# Side-chain swaps in a nanobody against flagellar protein FlgN

The target is the flagellar protein FlgN from Pseudomonadota: MTQAVQLVTSVIESCEKFTTLLLEENEALKDRRIPEVEEKLKEKRHLAAKVEKLLSTLKISFAQVKADQTATEKLPELTTVVNNYQKAARKNTVLLQAAHTATNDFINLVRSAVESKKPKVQTYGETGSMRQTENTTKLIDKDI

The starting binder is a nanobody, numbered sequentially along its chain: EVQLVESGGGLVQAGGSLRLSCVASGITEEPILEAWYRQPPGNERDWVATIFLGTPSYADSVKGRFTVSRDNAKNTLYLQMNSLEPEDTATYYCWDAQYNIWGQGTLVTVSS

In silico complex, binder last:
Amino acid sequence: MTQAVQLVTSVIESCEKFTTLLLEENEALKDRRIPEVEEKLKEKRHLAAKVEKLLSTLKISFAQVKADQTATEKLPELTTVVNNYQKAARKNTVLLQAAHTATNDFINLVRSAVESKKPKVQTYGETGSMRQTENTTKLIDKDI
Amino acid sequence: EVQLVESGGGLVQAGGSLRLSCVASGITEEPILEAWYRQPPGNERDWVATIFLGTPSYADSVKGRFTVSRDNAKNTLYLQMNSLEPEDTATYYCWDAQYNIWGQGTLVTVSS
């Protein structure tokens, strides 16, 4: 298995795992089952970082993918998976914004948050532009 | 129904430039992966350039001479071709991976 095939496969698998987590969280948010959302926060941050890194790597390595016939044959599946991931992530952002108010939940989330930006899934072309910050306060202000 | 229509092909002298356009209609989602391909006379379809999540990639034969870009507001994919050579003569196709559809193609002929 070539590095190109491994990379495309890893993007597909990680996006599918993250999509599943996002869909479950979206249902929990609709039902106001907030403890379930908080319980999975560390896993969510891990998957978001992994997906972001893999997509960034794929963007800069895409010529290698086109040079490998097996990797190229996976591209329709890849696009479907990325699209599903982006749809789930956009809905998750909307539901989180609706759940995050100037309330105790927001304050508690801010104090416990890791210094990673929340995953921002932008439409085509904007993935992976978020900066890492060491200042949790900046992230909190963006979430209000 | 989704359709892709290429335009901008024609006859040009070696060293010249052309810009191809691919207008998509019926697409309601933002594109994930789009590409330009070309088919030289009597040969197989070859990959030229891709935009994946906004990041362009190019075949070695066109790097530095061709630029792919997209205008999301117009739902149009472009291929700017500079320093054209006779071996660039081909029918150029745009492709959208999400719908697995091709345009009808536009002929580019580069004379020596």

All structures and effects on binding described here are computed predictions, not measurements.

1. S57L on the binder sends predicted binding far below that of the starting design, which remains the current lead. Ser57, in the binder's CDR2 loop, only grazes the target's Lys59, Phe62 and Ala63. Leucine might seem a natural partner for the phenylalanine, yet the mutant cannot be placed on the target with confidence. Its branched side chain may fit poorly here, but there are no reliable new contacts to confirm this.

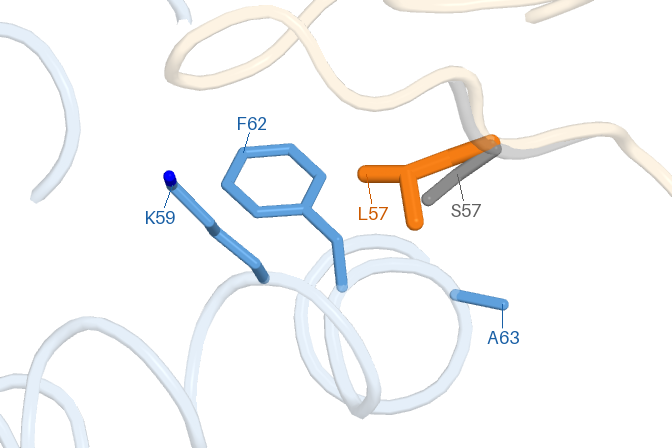
S57L laid onto the earlier design's pose near target Lys59, Phe62 and Ala63, with the old side chain gray, the new one orange and target residues blue. In every panel, a dashed line is a polar contact in that particular model; the discussion ignores those that don't recur across predictions.

2. The L33H mutant is predicted to bind the target far less avidly than the current lead. The binder's Leu33, in CDR1, rests against a largely nonpolar patch formed by target Phe62, Leu75 and Thr79. With histidine there, no dependable binding arrangement emerges. A likely reason is that the polar ring gives up water without finding hydrogen-bond partners in return. Leu33 stays.

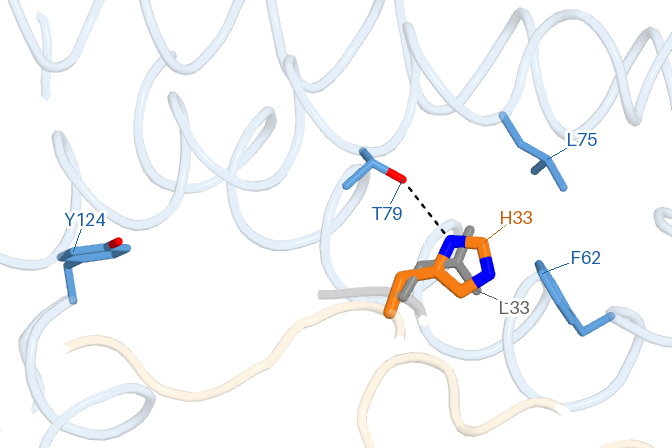
L33H with target Phe62, Leu75, Thr79 and Tyr124.

3. L33I is expected to leave binding about as it is. Isoleucine keeps the contacts with target Phe62 and Leu75, though it no longer reaches Thr79. It has the same size and nonpolar character as leucine, with the branch moved closer to the backbone, and the patch appears to accept either shape. The swap offers no clear gain and is not carried forward.

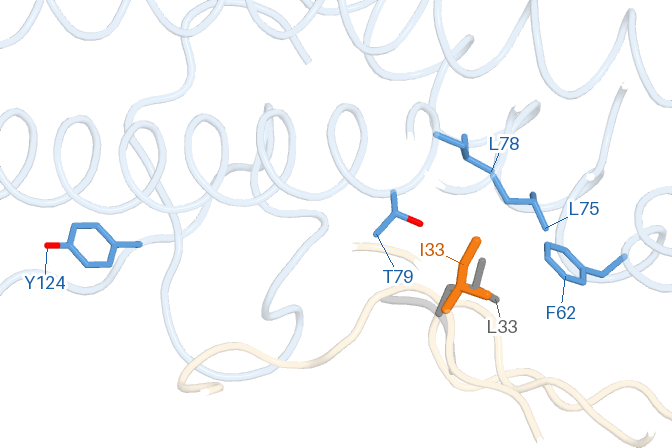
L33I with target Phe62, Leu75, Leu78, Thr79 and Tyr124.

4. Given I32V+E34I+S57H, predicted binding to the target rises. In CDR1, the smaller Val32 touches the same target residues as Ile32 did: Thr79, Val82 and Asn83. Binder position 34 has no persistent contact as either glutamate or isoleucine. In CDR2, His57 lies against target Phe62, which serine only brushed, while binder Leu53 loses touch with target Val82 and binder Thr55 with target Lys59. The meeting of the histidine and phenylalanine rings is a plausible source of the gain, but the swaps arrive together and none can be credited alone. All three are carried forward in the current lead.

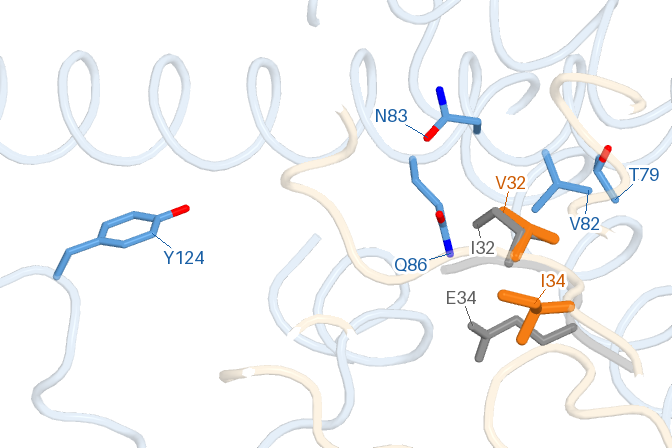
The I32V and E34I swaps with target Thr79, Val82, Asn83, Gln86 and Tyr124.

5. The F52L variant is modelled as a better binder than the current lead. Phe52, in the binder's CDR2, touches target Leu58, Lys59, Phe62 and Leu78. Leucine keeps Leu58 and Phe62, and its neighbor on the binder, Leu53, now reaches target Leu55. A smaller side chain that is still nonpolar may let the loop settle more comfortably against the target helix, even though the residue itself touches less. Leu52 joins the current lead.

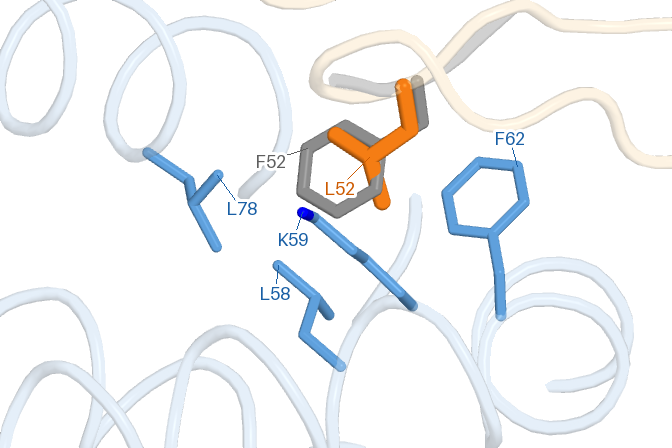
F52L with target Leu58, Lys59, Phe62 and Leu78.

6. The binder is changed by L53V, and a large impairment of predicted binding follows. Leu53, in CDR2, lies against target Leu55 and Lys59. The shorter valine stays beside Lys59 and forms a hydrogen bond to it through the binder's backbone, but it loses Leu55. Binder Ala97, in CDR3, also parts from target Thr79. The new hydrogen bond apparently cannot make up for the nonpolar fit that leucine provides, and Leu53 is kept.

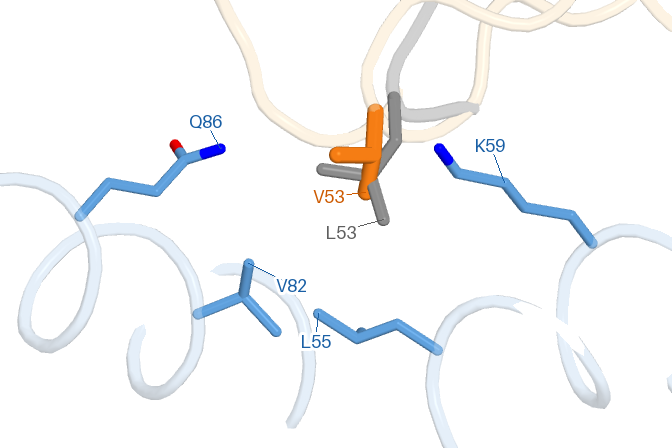
L53V with target Leu55, Lys59, Val82 and Gln86.

7. H57F on the binder leaves predicted binding roughly level with the current lead. In that lead, His57 touches target Lys59 and Phe62 and forms a hydrogen bond to the Lys59 backbone. Phenylalanine keeps the packing but cannot make this bond. Elsewhere, binder Thr55 and the backbone of binder Leu53 gain hydrogen bonds to target Lys59, and binder Glu29 settles against target Lys87, which may compensate. Since both rings are accepted here while leucine fared badly in the starting design, a flat shape may matter more than hydrophobicity. His57 stays.

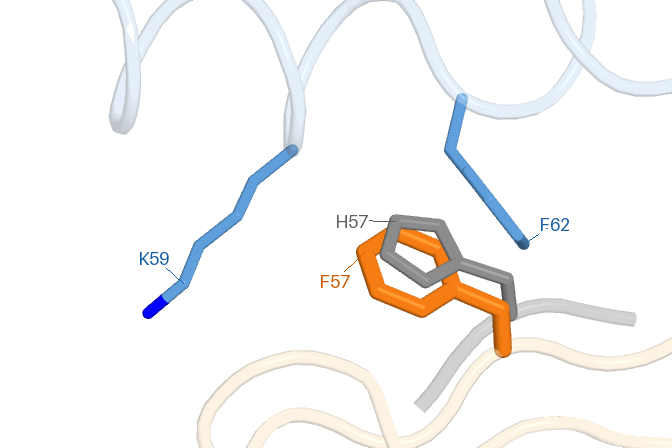
H57F with target Lys59 and Phe62.

8. The E29D+H57D+A97D mutant is predicted to bind less avidly than the current lead. In CDR1, Glu29 has a hydrogen bond to target Asn83 and a salt bridge to target Arg90, whereas Asp29 loses the former and pairs with both Lys87 and Arg90. Asp57 trades histidine's contacts with target Lys59 and Phe62 for a salt bridge to Lys66. Asp97 adds a hydrogen bond to target Thr79 and touches Leu75 and Pro76, while binder Leu33 loses its contact with Leu75. Exposed salt bridges often contribute little, and a charge beside nonpolar residues is costly to strip of water. Either could matter, but the swaps cannot be judged separately here, and none is kept.

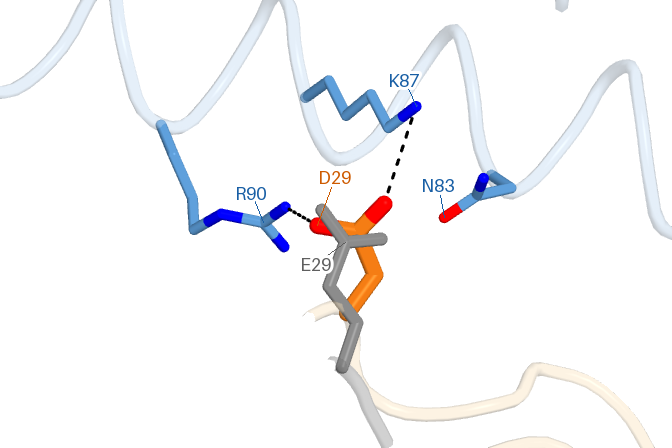
The E29D swap with target Asn83, Lys87 and Arg90.

9. L52G is expected to weaken binding severely. The binder's Leu52 covers target Leu58 and Phe62, and without its side chain the modelling finds no trustworthy position for the binder. Glycine probably leaves a gap over this nonpolar surface and may loosen the loop as well. Taken with F52L, this suggests that position 52 prefers a medium-sized nonpolar group, so Leu52 remains.

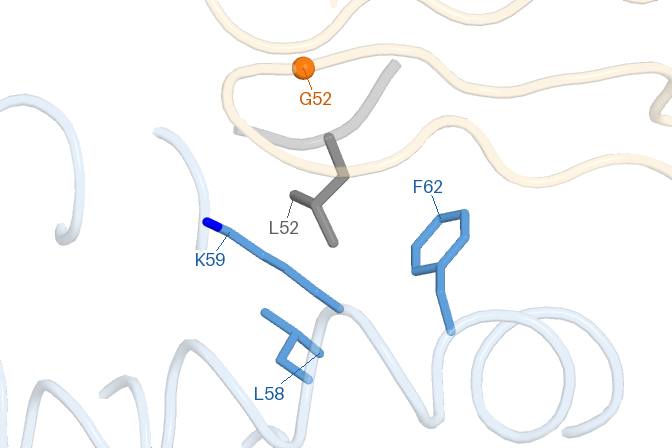
L52G laid onto the earlier design's pose, with target Leu58, Lys59 and Phe62.

10. Given T50A, predicted binding rises sharply. Both threonine and alanine at this CDR2 position touch target Phe62, so the visible changes lie elsewhere. Binder Leu53 gains contact with target Leu58, binder His57 with target Ile60, and binder Glu29 with target Lys87. Trimming threonine to a methyl group removes bulk and a polar hydroxyl from beside the aromatic ring, which may allow the whole binding face to sit more snugly. The mutant becomes the current lead.

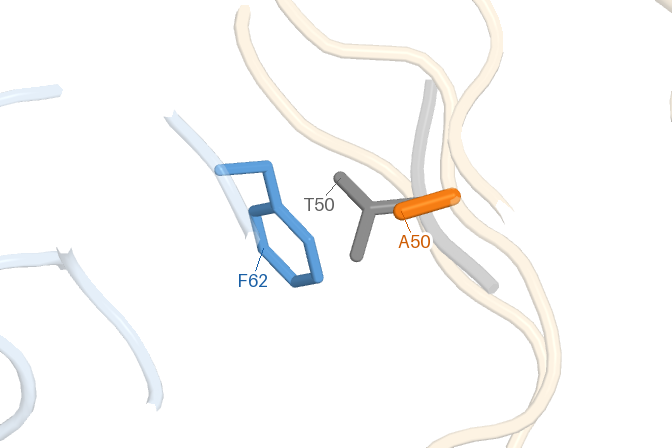
T50A with target Phe62.

11. The T55P variant is modelled as a far worse binder than the current lead. The binder's Thr55, in CDR2, leans on target Lys59 in that lead, whereas the proline mutant's placement is uncertain. Proline restricts the backbone and lacks an amide hydrogen, so it may distort the loop that presents binder Leu52, Leu53 and His57. Thr55 is retained.

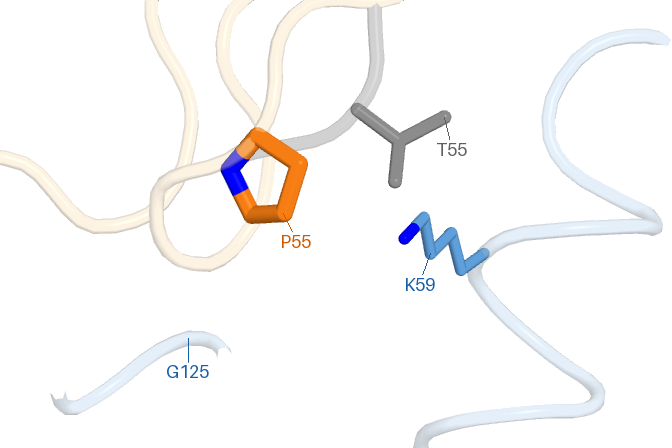
T55P with target Lys59 and Gly125.

12. The binder is changed by V32D+H57G+A97H, and the predicted consequence is a severe impairment. No reliable complex is obtained, so only the old contacts can guide an explanation. Asp32 puts a charge where valine meets target Thr79, Val82 and Asn83. Gly57 removes the ring that touches target Ile60 and Phe62 and bonds to the Lys59 backbone. His97 adds bulk where alanine meets target Thr79. Any of these could do harm, and all are discarded.

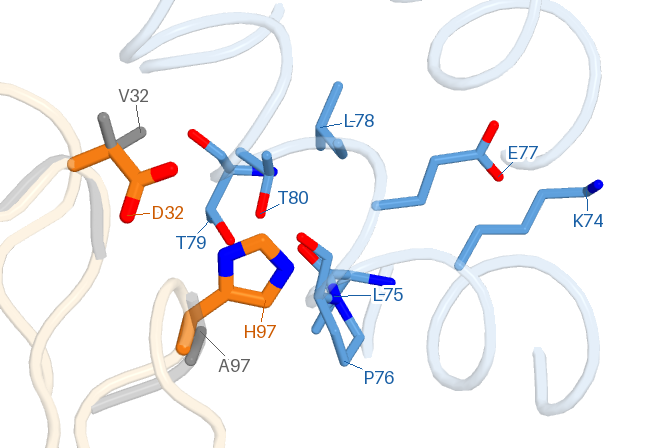
The A97H and V32D swaps laid onto the earlier design's pose, with target residues Lys74 through Thr80.

13. L53F on the binder brings predicted binding far below the current lead. Phenylalanine keeps leucine's contacts with target Leu55, Leu58 and Lys59 and also reaches Val82. The rest of the loop suffers, however: binder Thr55 parts from target Lys59, and binder His57 loses both its hydrogen bond to the Lys59 backbone and its contact with target Ile60. The larger ring may push its neighbors out of position. With valine also unfavorable, this site seems to call for leucine's particular size and shape, and Leu53 stays.

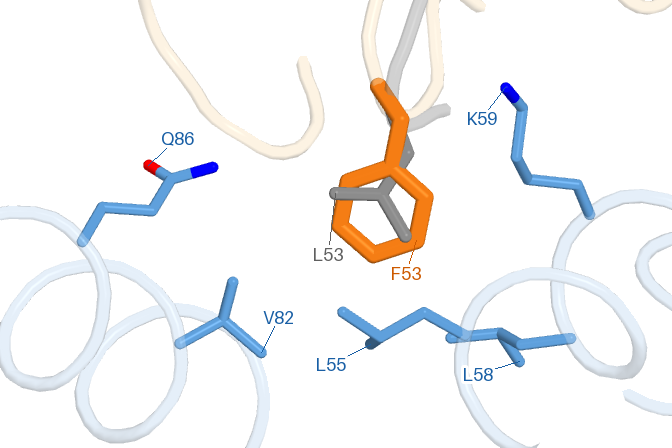
L53F with target Leu55, Leu58, Lys59, Val82 and Gln86.

14. The E29F+A50G+L53F mutant is predicted to bind much less avidly than the current lead. Phe29 makes no lasting contact, giving up glutamate's hydrogen bond to target Asn83 and its contact with Lys87. Gly50 lacks the methyl group that touches target Phe62. Phe53 again extends to target Val82, and binder Thr55 and His57 again lose their contact and hydrogen bond, respectively, with target Lys59. Binder Leu52 also leaves target Leu58. Because L53F alone causes a large predicted loss, the cost of the other swaps cannot be read from this result. None is adopted.

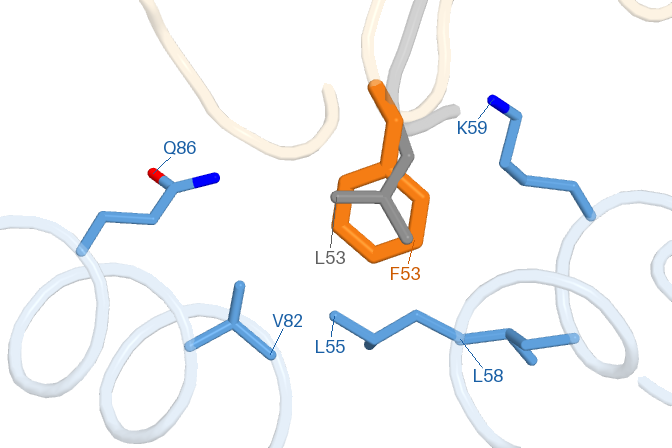
The L53F swap of this combined mutant, with target Leu55, Leu58, Lys59, Val82 and Gln86.

15. V32I+A50T+Y99H is expected to weaken binding greatly. The first two swaps restore starting residues, with Ile32 still touching target Thr79, Val82 and Asn83, and Thr50 still touching target Phe62. Position 99, in CDR3, has no persistent contact as tyrosine or histidine. Elsewhere, binder Glu29 loses target Asn83 and Lys87, and binder Leu53 loses target Leu58. This partly undoes the contacts gained with T50A, making the return of threonine a reasonable suspect, although the other swaps may contribute. The current lead is unchanged.

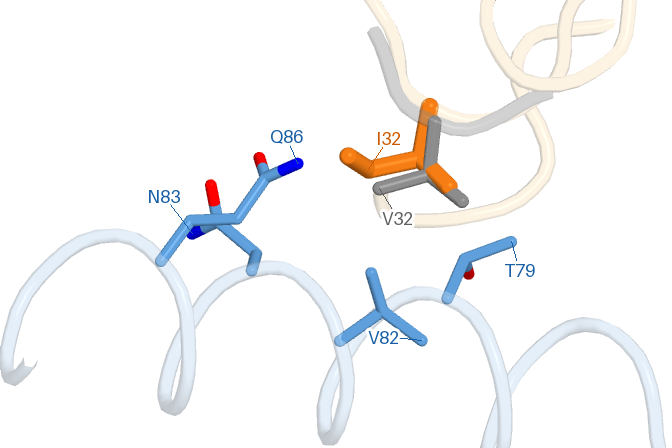
The V32I swap with target Thr79, Val82, Asn83 and Gln86.

16. Given L33M, predicted binding drops steeply. Methionine keeps leucine's contacts with target Phe62 and Leu75 but loses Thr79. In CDR2, binder Leu52 and Thr55 both part from target Lys59, and binder Leu53 from target Leu58. The missing Thr79 contact is an unlikely explanation by itself, since isoleucine lost it without penalty in the starting design. The longer, unbranched chain may instead shift how the binder sits. Leu33 is kept.

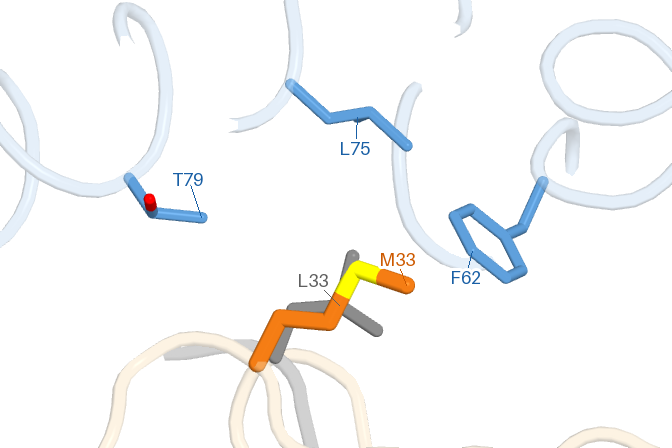
L33M with target Phe62, Leu75 and Thr79.

17. The T55D variant is modelled as a worse binder than the current lead. Aspartate keeps threonine's contact with target Lys59 and adds a salt bridge to it. That lysine also gains a hydrogen bond from the backbone of binder Leu53 and a contact with binder His57. In exchange, His57 loses its hydrogen bond to the Lys59 backbone, Leu53 leaves target Leu58, and binder Glu29 loses its hydrogen bond to target Asn83. The charge pair seems to come at the expense of the wider fit, and Thr55 stays.

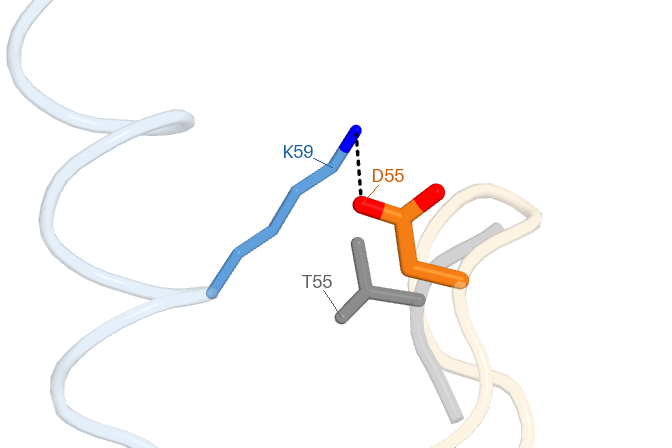
T55D with target Lys59.

The best design overall comes from mutant 10 and carries I32V+E34I+T50A+F52L+S57H. Its interface is modelled with confidence, and it is predicted to bind far better than the starting design.

Its sequence is: EVQLVESGGGLVQAGGSLRLSCVASGITEEPVLIAWYRQPPGNERDWVAAILLGTPHYADSVKGRFTVSRDNAKNTLYLQMNSLEPEDTATYYCWDAQYNIWGQGTLVTVSS

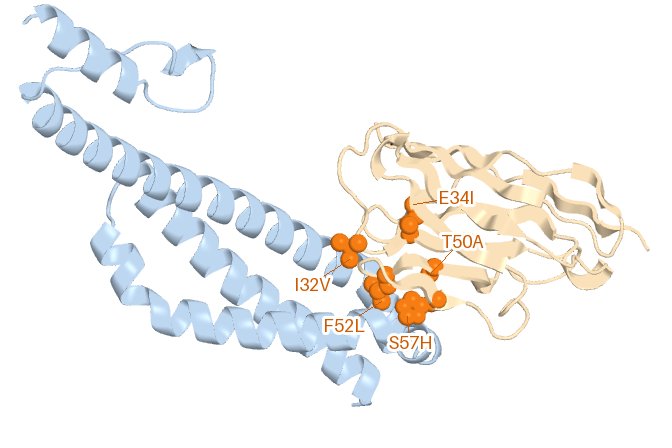
The whole final complex, with the target pale blue, the binder pale orange and the side chains that differ from the start shown as orange spheres.

The predictions favor a binder that covers the nonpolar surface of the target's helices with closely sized side chains. Target Phe62 is central, meeting binder Leu33, Trp47, Ala50, Leu52 and His57. The preferred residues are alanine at binder position 50 and leucine at 52 and 53, where the loop lies along target Leu55, Leu58 and Lys59. Position 33, facing target Phe62 and Leu75, suits a branched nonpolar residue, leucine or isoleucine. Position 57 accepts a flat ring, histidine or phenylalanine, and threonine is the best residue tried at 55.

Around this core, the favored design sets binder Val32 against target Thr79, Val82 and Asn83, and binder Glu29 against target Asn83 and Lys87. Binder Tyr37 forms a hydrogen bond to target Lys66, while Trp95, Ala97 and Gln98 meet the stretch from target Leu75 to Asn83. These positions were changed only in combinations or not at all, so their preferences are less certain.

The predictions argue against histidine or methionine at binder position 33, glycine at 52, valine or phenylalanine at 53, proline or aspartate at 55, and leucine at 57. They also give no support to adding acidic residues simply to pair with the target's lysines. On this surface, an extra contact or salt bridge appears to be worth less than a side chain that lets its neighbors fit.